Researcher: What surface does the binder cover on this target, an archaeal nucleotidyltransferase domain-containing protein?

The target sequence: MKSNWSLRNREGEVRKRKELKAIFAKHHVKLAYLFGSHARRTVSQFSDVDIAVLFEKKREKREIDRLRIELMNLLKAEALDLIPLNHAPPLLKYQVVREGIVLYGKKCASTFEVKALEEYFDFKPYEERFFEKMEERLQRGEYGK

The starting minibinder, 85 residues long: DIEDEIINILKSFMDVAEEEAAESGLSFSIMYSLALSALKRAFKRVVSEENLSDEEYKKVSKYFKSAKNYILDLFYFYDDDDEDE

Predicted starting complex, target first:
């Protein structure tokens, strides 16, 4: 019961992919990724689906919520996180690029991925300094005295 | 309690992230990336140290995912709030 099981195409997944493309086009999505971490103890099926989308233009919350509901219905997901990439922190964009699978708009993917990597590497020195400070505080007993 | 420990750890990480943003004048994109990184580290620490049951892990994962989504929503809509000002 390994990764082969989650990545193998089924005819149902092919049909859903065609329907996904129609929904993304309807909502003016340029690029979409499926992503999400495996649970430390188990791999969740569709109940823990994370989808990241880059719209042609930044969308309001209602438009994002409408897309999320349509995707939940198509995928029969009990929980689906829809994360807009038009205004997202560098760490998230990097995670999506590294862990995700392109669902839609592959022609836009390489440009987005280059920019996401650039932003992440600009961010990384700040992350390193932050955790050096956090580790120093924890070692001096601020976490437990 | 595990929930209290999680809250204290998250609070400590968020306080450090807010201090860095205030002191350095960091852009919002960097500030919210630090917050997400802090949340990720706190989650890993709780999971590795607390020997959670499957039910506890599921509960902790849900809590951290909700906090993550809250941070992402704040960042995504912050610039729209600036346009209203």
């Amino acid at each position: 019961m390994k990764s082969n099981w989650s990545l193998r195409n089924r005819e149902g997944e092919v049909r859903k992919r065609k329907e996904l493309k129609a929904i993304f086009a309807k909502h003016h999505v340029k690029l979409a990724y499926l992503f999400g971490s495996h649970a430390r103890r188990t791999v969740s099926q569709f109940s823990d689906v994370d989808i990241a989308v880059l719209f042609e233009k930044k969308r309001e919350k209602r438009e994002i919520d409408r897309l999320r509901i349509e995707l939940m219905n198509l995928l029969k997901a009990e929980a689906l996180d829809l994360i807009p990439l038009n205004h997202a922190p560098p760490l998230l964009k990097y995670q999506v690029v590294r862990e995700g699978i392109v669902l839609y708009g592959k022609k836009c993917a390489s440009t987005f991925e280059v920019k996401a990597l650039e932003e992440y590497f600009d961010f990384k020195p700040y992350e390193e300094r932050f955790f050096e400070k956090m580790e120093e505080r924890l070692q001096r007993g601020e976490y437990g005295k | 309690d595990i929930e209290d420990e999680i809250i204290n750890i998250l609070k400590s990480f968020m306080d450090v992230a807010e201090e860095e943003a205030a002191e350095s004048g960091l852009s919002f994109s960097i500030m919210y990336s630090l917050a997400l990184s802090a949340l990720k580290r706190a989650f890993k620490r709780v999971v590795s140290e607390e020997n959670l049951s499957d039910e506890e892990y599921k509960k902790v994962s849900k809590y951290f995912k909700s906090a993550k989504n809250y941070i992402l929503d704040l960042f995504y809509f912050y610039d729209d709030d600036d346009e209203d000002e």

Modeller: It covers a helical face bearing F123, Y126, F130, F131 and M134, bordered by the basic R129, K133 and R137. The site continues over a nonpolar ridge, P89 to L92, to the acidic D50 and D81 and a patch around I64 and P84. The binder's first two helices lie along the aromatic face, its second and third share the ridge, and its third covers the rest. All structures and binding outcomes here are computed predictions, with no laboratory measurement behind them.

Researcher: Call the best design so far the parent. What happens when the starting binder takes I30Y and D79S?

Modeller: It is predicted to bind more weakly. Binder I30, in helix 2, rests against target Y126, while the binder's loop residue D79 only grazes target K58. The mutant cannot be placed reliably on the target, so its contacts are unknown, and neither mutation can be singled out.

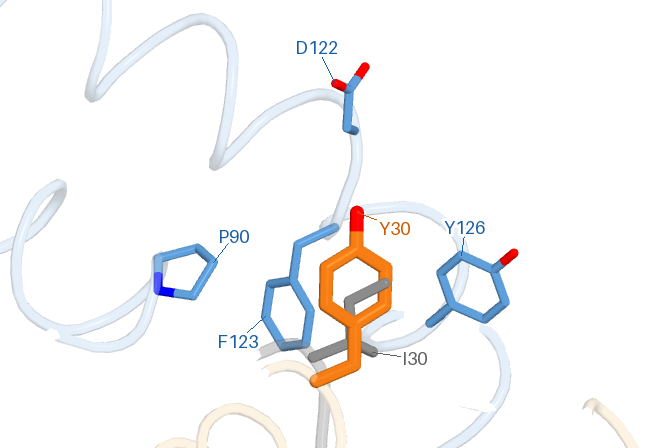
I30Y is shown with the old side chain gray, the new one orange, and target P90, D122, F123 and Y126 blue. In every panel, a dashed line is a polar contact in that particular model; some don't hold up in repeat predictions, and the text doesn't count them.

Researcher: What about S12V, in helix 1?

Modeller: The calculation disfavors it. The serine makes only glancing contact with target M134, and the valine design has no trustworthy bound arrangement. So marginal a contact does not explain the loss.

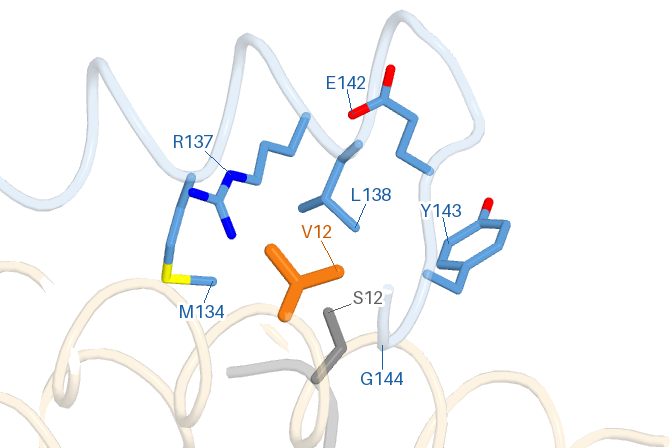
S12V is shown near target M134, R137, E142 and Y143.

Researcher: And L52I together with N69R?

Modeller: Predicted binding is about the same, so the parent stays. Binder loop position 52 has no lasting target contact with either side chain. In helix 3, arginine replaces a hydrogen bond to target D81 with a salt bridge and also bonds to the backbone of target L82. Binder K65 loses its own bridge to that aspartate, so gain and loss may cancel.

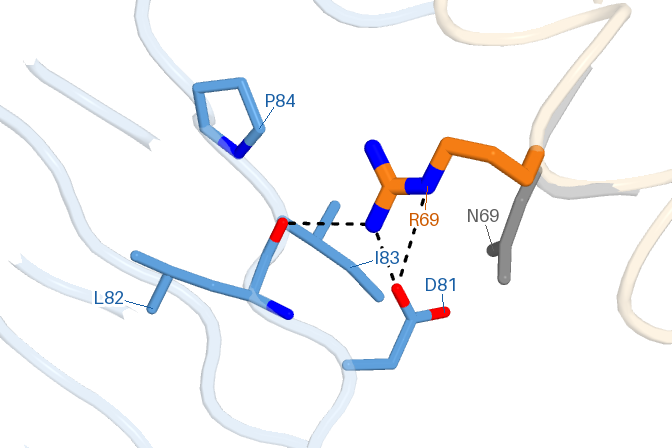
N69R appears beside target D81, L82, I83 and P84.

Researcher: How does Y76H fare, further along helix 3?

Modeller: This design is predicted to bind far more weakly. The tyrosine nestles among target K58, I64, P84 and H87, hydrogen bonding to the R59 backbone and, through its own backbone, to K58. With histidine, no dependable complex emerges. The smaller, more polar ring probably cannot both fill that space and reach the target backbone.

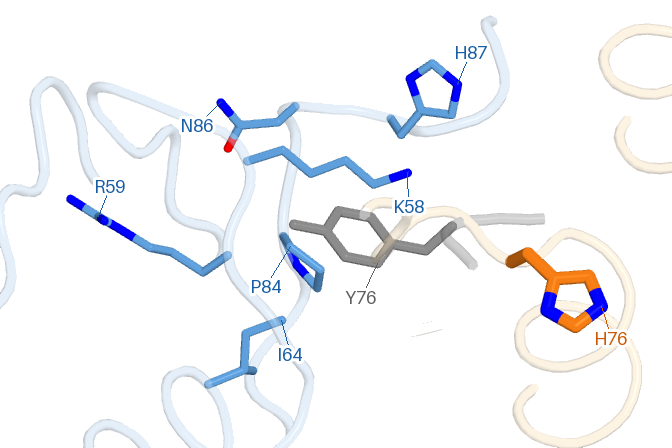
Y76H is overlaid on the parent's pose among target K58, R59, I64, P84 and H87.

Researcher: What does S53E do?

Modeller: It leaves predicted binding essentially unchanged and is not kept. Neither serine nor glutamate in this binder loop holds a contact with the target. Elsewhere, binder Y76 picks up target N86, to no evident benefit.

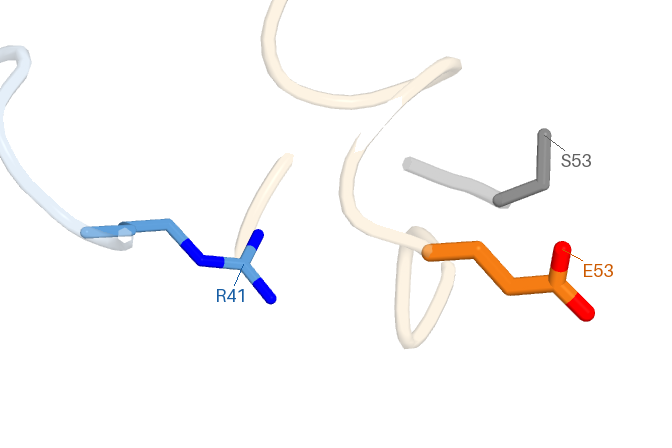
S53E is drawn with the target's R41.

Researcher: And S37L, in helix 2?

Modeller: The design is predicted to bind much more tightly and becomes the parent. The serine hydrogen bonds to target E127 and touches F131. Leucine gives up that bond but lies against target L91 and F130 as well as E127 and F131. Burying a larger nonpolar side chain among these leucine and phenylalanine surfaces likely outweighs the polar bond. Helix 1 adjusts too, with binder F13 reaching target F130.

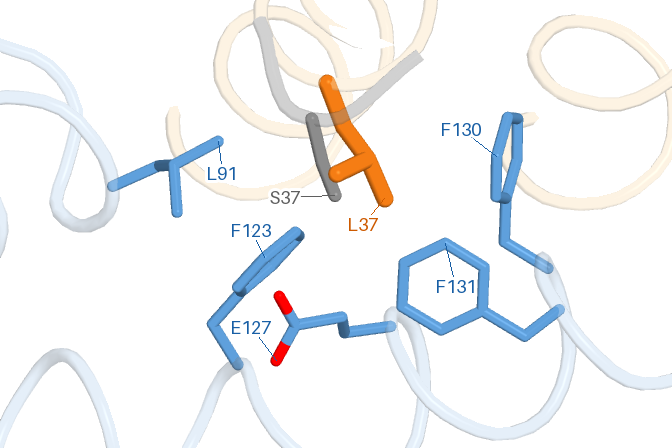
S37L sits among target L91, F123, E127, F130 and F131.

Researcher: With L37 in place, what comes of E20V and S24K?

Modeller: The pair is disfavored. In helix 1, valine trades the glutamate's salt bridges to target R129 and K133 for nonpolar contact that now includes F130. In the following loop, lysine loses the serine's contact with target Y126. Either loss could matter, and this design cannot separate them.

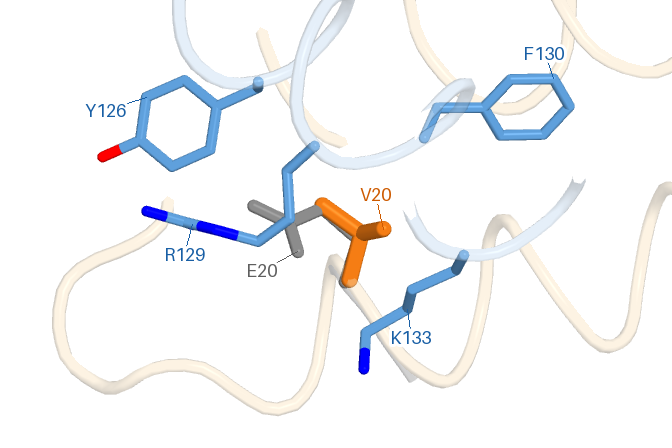
E20V faces target Y126, R129, F130 and K133.

Researcher: What about E20I with I30Q?

Modeller: Tighter binding is predicted, and both mutations carry forward. Isoleucine also forfeits the salt bridges and meets the same target residues as valine: Y126, R129, F130 and K133. Glutamine keeps target Y126 and adds F123, while binder A17 loses touch with target F130. The bridges are evidently dispensable here, but the advantage over the valine design could come from isoleucine's extra carbon, the glutamine, or retaining binder S24.

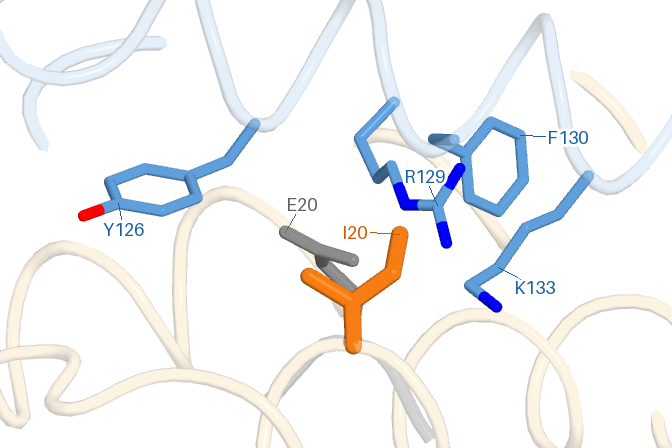
E20I is shown against target Y126, R129, F130 and K133.

Researcher: How do K68M and F75M fare in helix 3?

Modeller: Together they weaken predicted binding. The lysine only brushes target D81 and I83, whereas its replacement reaches F46. At binder position 75, methionine keeps the same target neighbors, H87, A88 and P89, but a flexible chain may cover them less well than a flat ring. Binder N69 also loses its hydrogen bond to target D81, so the cause is uncertain.

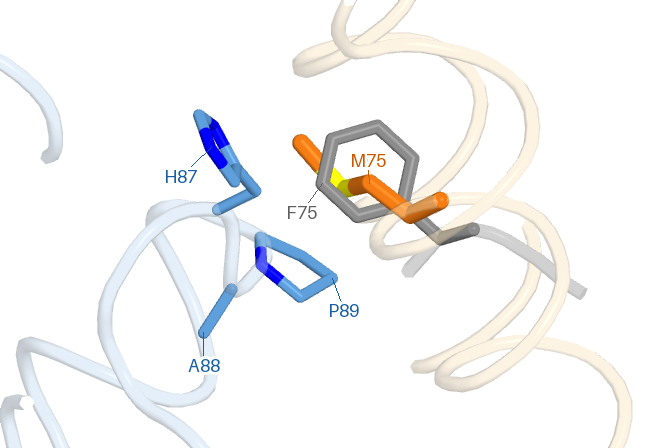
F75M lies beside target H87, A88 and P89.

Researcher: And E19D with L36W?

Modeller: This design is disfavored by the calculation. In helix 1, the shorter acid moves its salt bridge from target K133 to R137. In helix 2, tryptophan keeps target P89 and adds L92, but binder L72 comes off target P89, and binder S24 and N69 lose contacts too. The bulky ring may crowd the ridge, though its effect is not isolated.

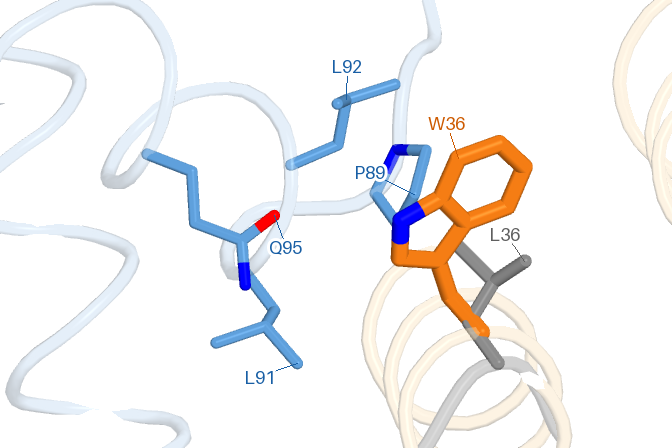
L36W appears with target P89, L91, L92 and Q95.

Researcher: What happens when N69R is paired with L26N?

Modeller: Binding is predicted to be weaker. Arginine again engages target D81 and the L82 backbone, while binder K65 and D73 lose their salt bridges to target D81 and K61, respectively. The loop leucine leans on target Y126, which asparagine fails to do. Since the earlier N69R design is neutral, the lost leucine contact is the likelier cause, although the parents differ.

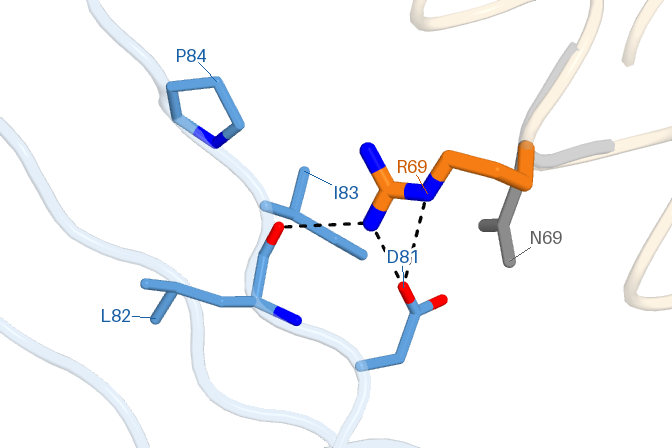
N69R is drawn alongside target D81 through P84.

Researcher: What about K65I alone?

Modeller: The calculation shows no real preference, and lysine stays. This helix 3 residue forms salt bridges with target D48 and D81, whereas isoleucine simply touches D48. Such bridges may contribute little overall, because charged groups must shed favorable contacts with water to pair up.

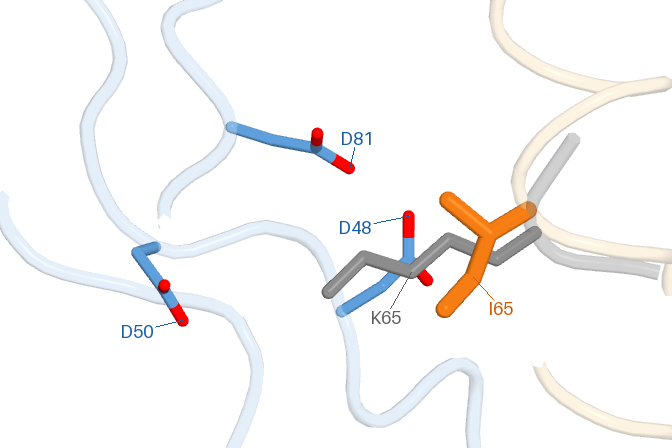
K65I is shown near target D48, D50 and D81.

Researcher: And L36V?

Modeller: That design is predicted to bind more weakly. Leucine reaches target P89, while the shorter valine contacts L91 instead, and binder K40 ends up near the like-charged target R98. Lost cover on the proline, charge repulsion and valine's poorer helix propensity could all contribute. Taken with the tryptophan design, this suggests that leucine's size and shape suit the spot.

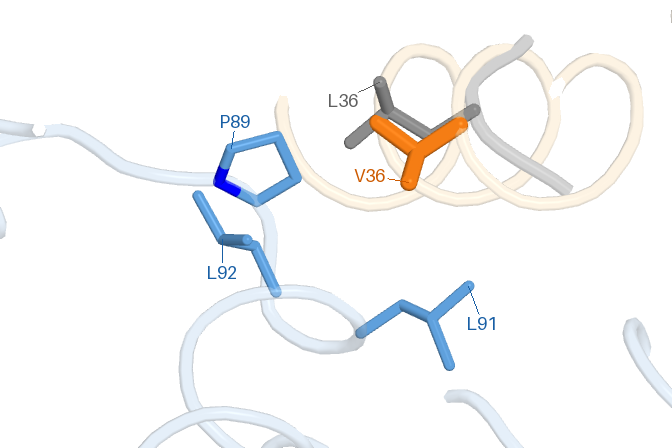
L36V sits next to target P89, L91 and L92.

Researcher: What does S12V do in combination with V16I?

Modeller: The calculation favors this design, which becomes the parent. Valine 12 settles against target Y143, which serine only skims. Isoleucine 16 offers more nonpolar surface to the same target residues as before, F130, K133, M134 and R137. Binder R41 gains target M134, while binder D73 loses its bridge to target K61. S12V alone is disfavored in the starting design, so either its effect depends on context or V16I outweighs it.

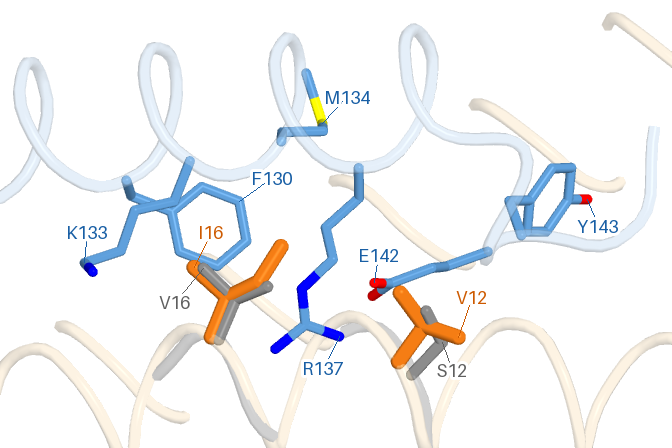
V16I and S12V are shown with target F130, K133, M134, R137, E142 and Y143.

Researcher: How about N8P and Q30F?

Modeller: Predicted binding hardly moves, so neither is adopted. Binder position 8, in helix 1, has no persistent target contact before or after. Phenylalanine retains target F123 and Y126 and adds P90 and D122. Proline tends to disrupt helices and might mask a gain, or the extra contacts may be worth little.

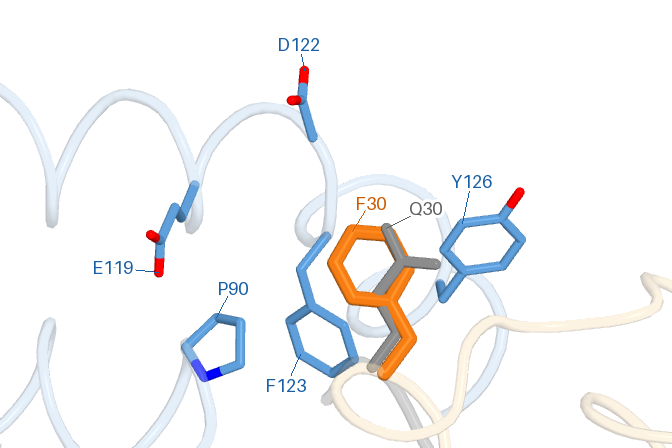
Q30F lies among target P90, D122, F123 and Y126.

Researcher: And E23T with K65R?

Modeller: The design is neither favored nor disfavored, and the parent stands. Threonine removes helix 1 salt bridges to target R129 and K133. Arginine keeps the lysine's bridges to target D48 and D81 but not D50, and binder K68 gains one to target D81. Unless the mutations offset each other, the exact charge pairing seems to matter little.

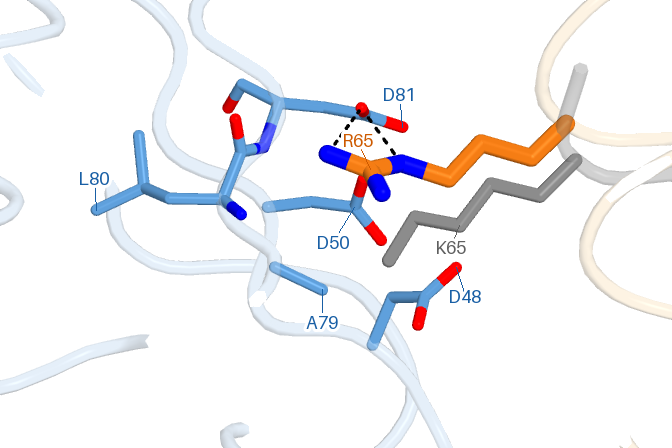
K65R appears with target D48, D50 and D81.

Researcher: What follows from the charge reversal K58E in the binder's helix 3?

Modeller: Expected binding is much the same, and the mutation is left behind. The lysine lies against target F46, while glutamate finds no stable partner, suggesting that this contact is peripheral.

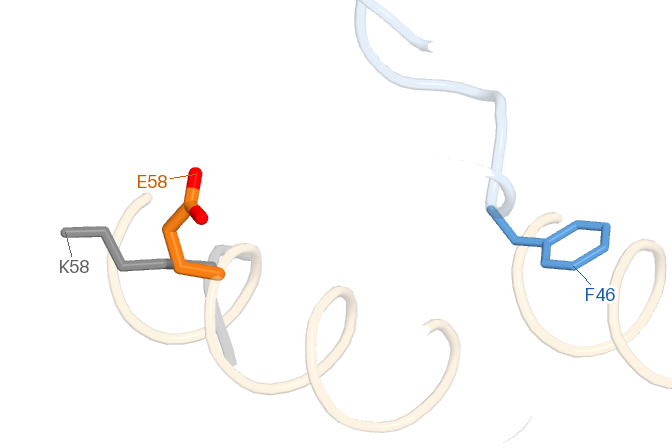
The binder's K58E is drawn with target F46.

Researcher: What about Q30L and D81Q?

Modeller: They are level with the parent in the calculation and are not retained. Leucine meets target F123 and Y126 just as glutamine does, and binder loop position 81 makes no sustained contact either way. Binder N8 and V12 gain target E142, while binder L26, S29 and Y32 lose target Y126, P90 and P89, respectively. These shifts may balance.

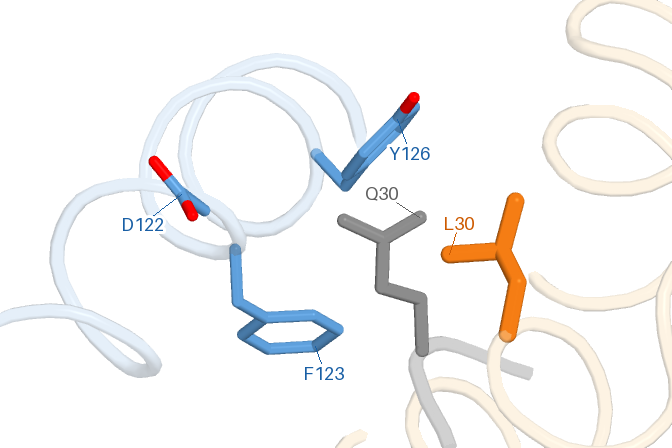
Q30L is shown beside target D122, F123 and Y126.

Researcher: Which design is best overall?

Modeller: The one carrying S12V, V16I, E20I, I30Q and S37L. It is predicted to bind far more tightly than the start, with a confidently modelled interface.

Its sequence: DIEDEIINILKVFMDIAEEIAAESGLSFSQMYSLALLALKRAFKRVVSEENLSDEEYKKVSKYFKSAKNYILDLFYFYDDDDEDE

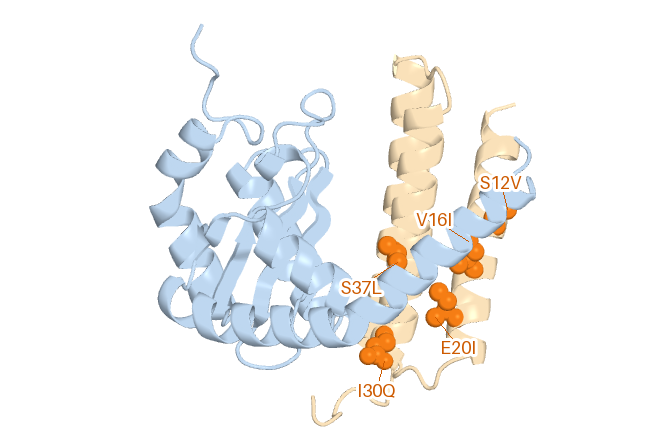
The whole final complex shows the target in pale blue, the binder in pale orange, and side chains that differ from the start as orange spheres.

Researcher: So what does this target want from a binder?

Modeller: The predictions favor aliphatic side chains against its aromatic face. The clearest case is leucine at binder position 37, among target L91, F130 and F131. Binder I16 and I20 fit the same pattern, though each is supported only as part of a pair. At the other end of the site, the predictions strongly prefer tyrosine to histidine at binder position 76. They also favor keeping binder L36 on target P89 and, less certainly, binder F75 on the same ridge and L26 on target Y126.

Binder position 30 appears to accept glutamine, leucine or phenylalanine, although the design with tyrosine there is disfavored. Rearranging salt bridges around target D81, or mutating loop residues away from the interface, brings no predicted gain. What the calculation argues against is shrinking the side chains that cover the ridge and the patch beside it, and possibly crowding the ridge with a bulky ring or making binder position 26 polar.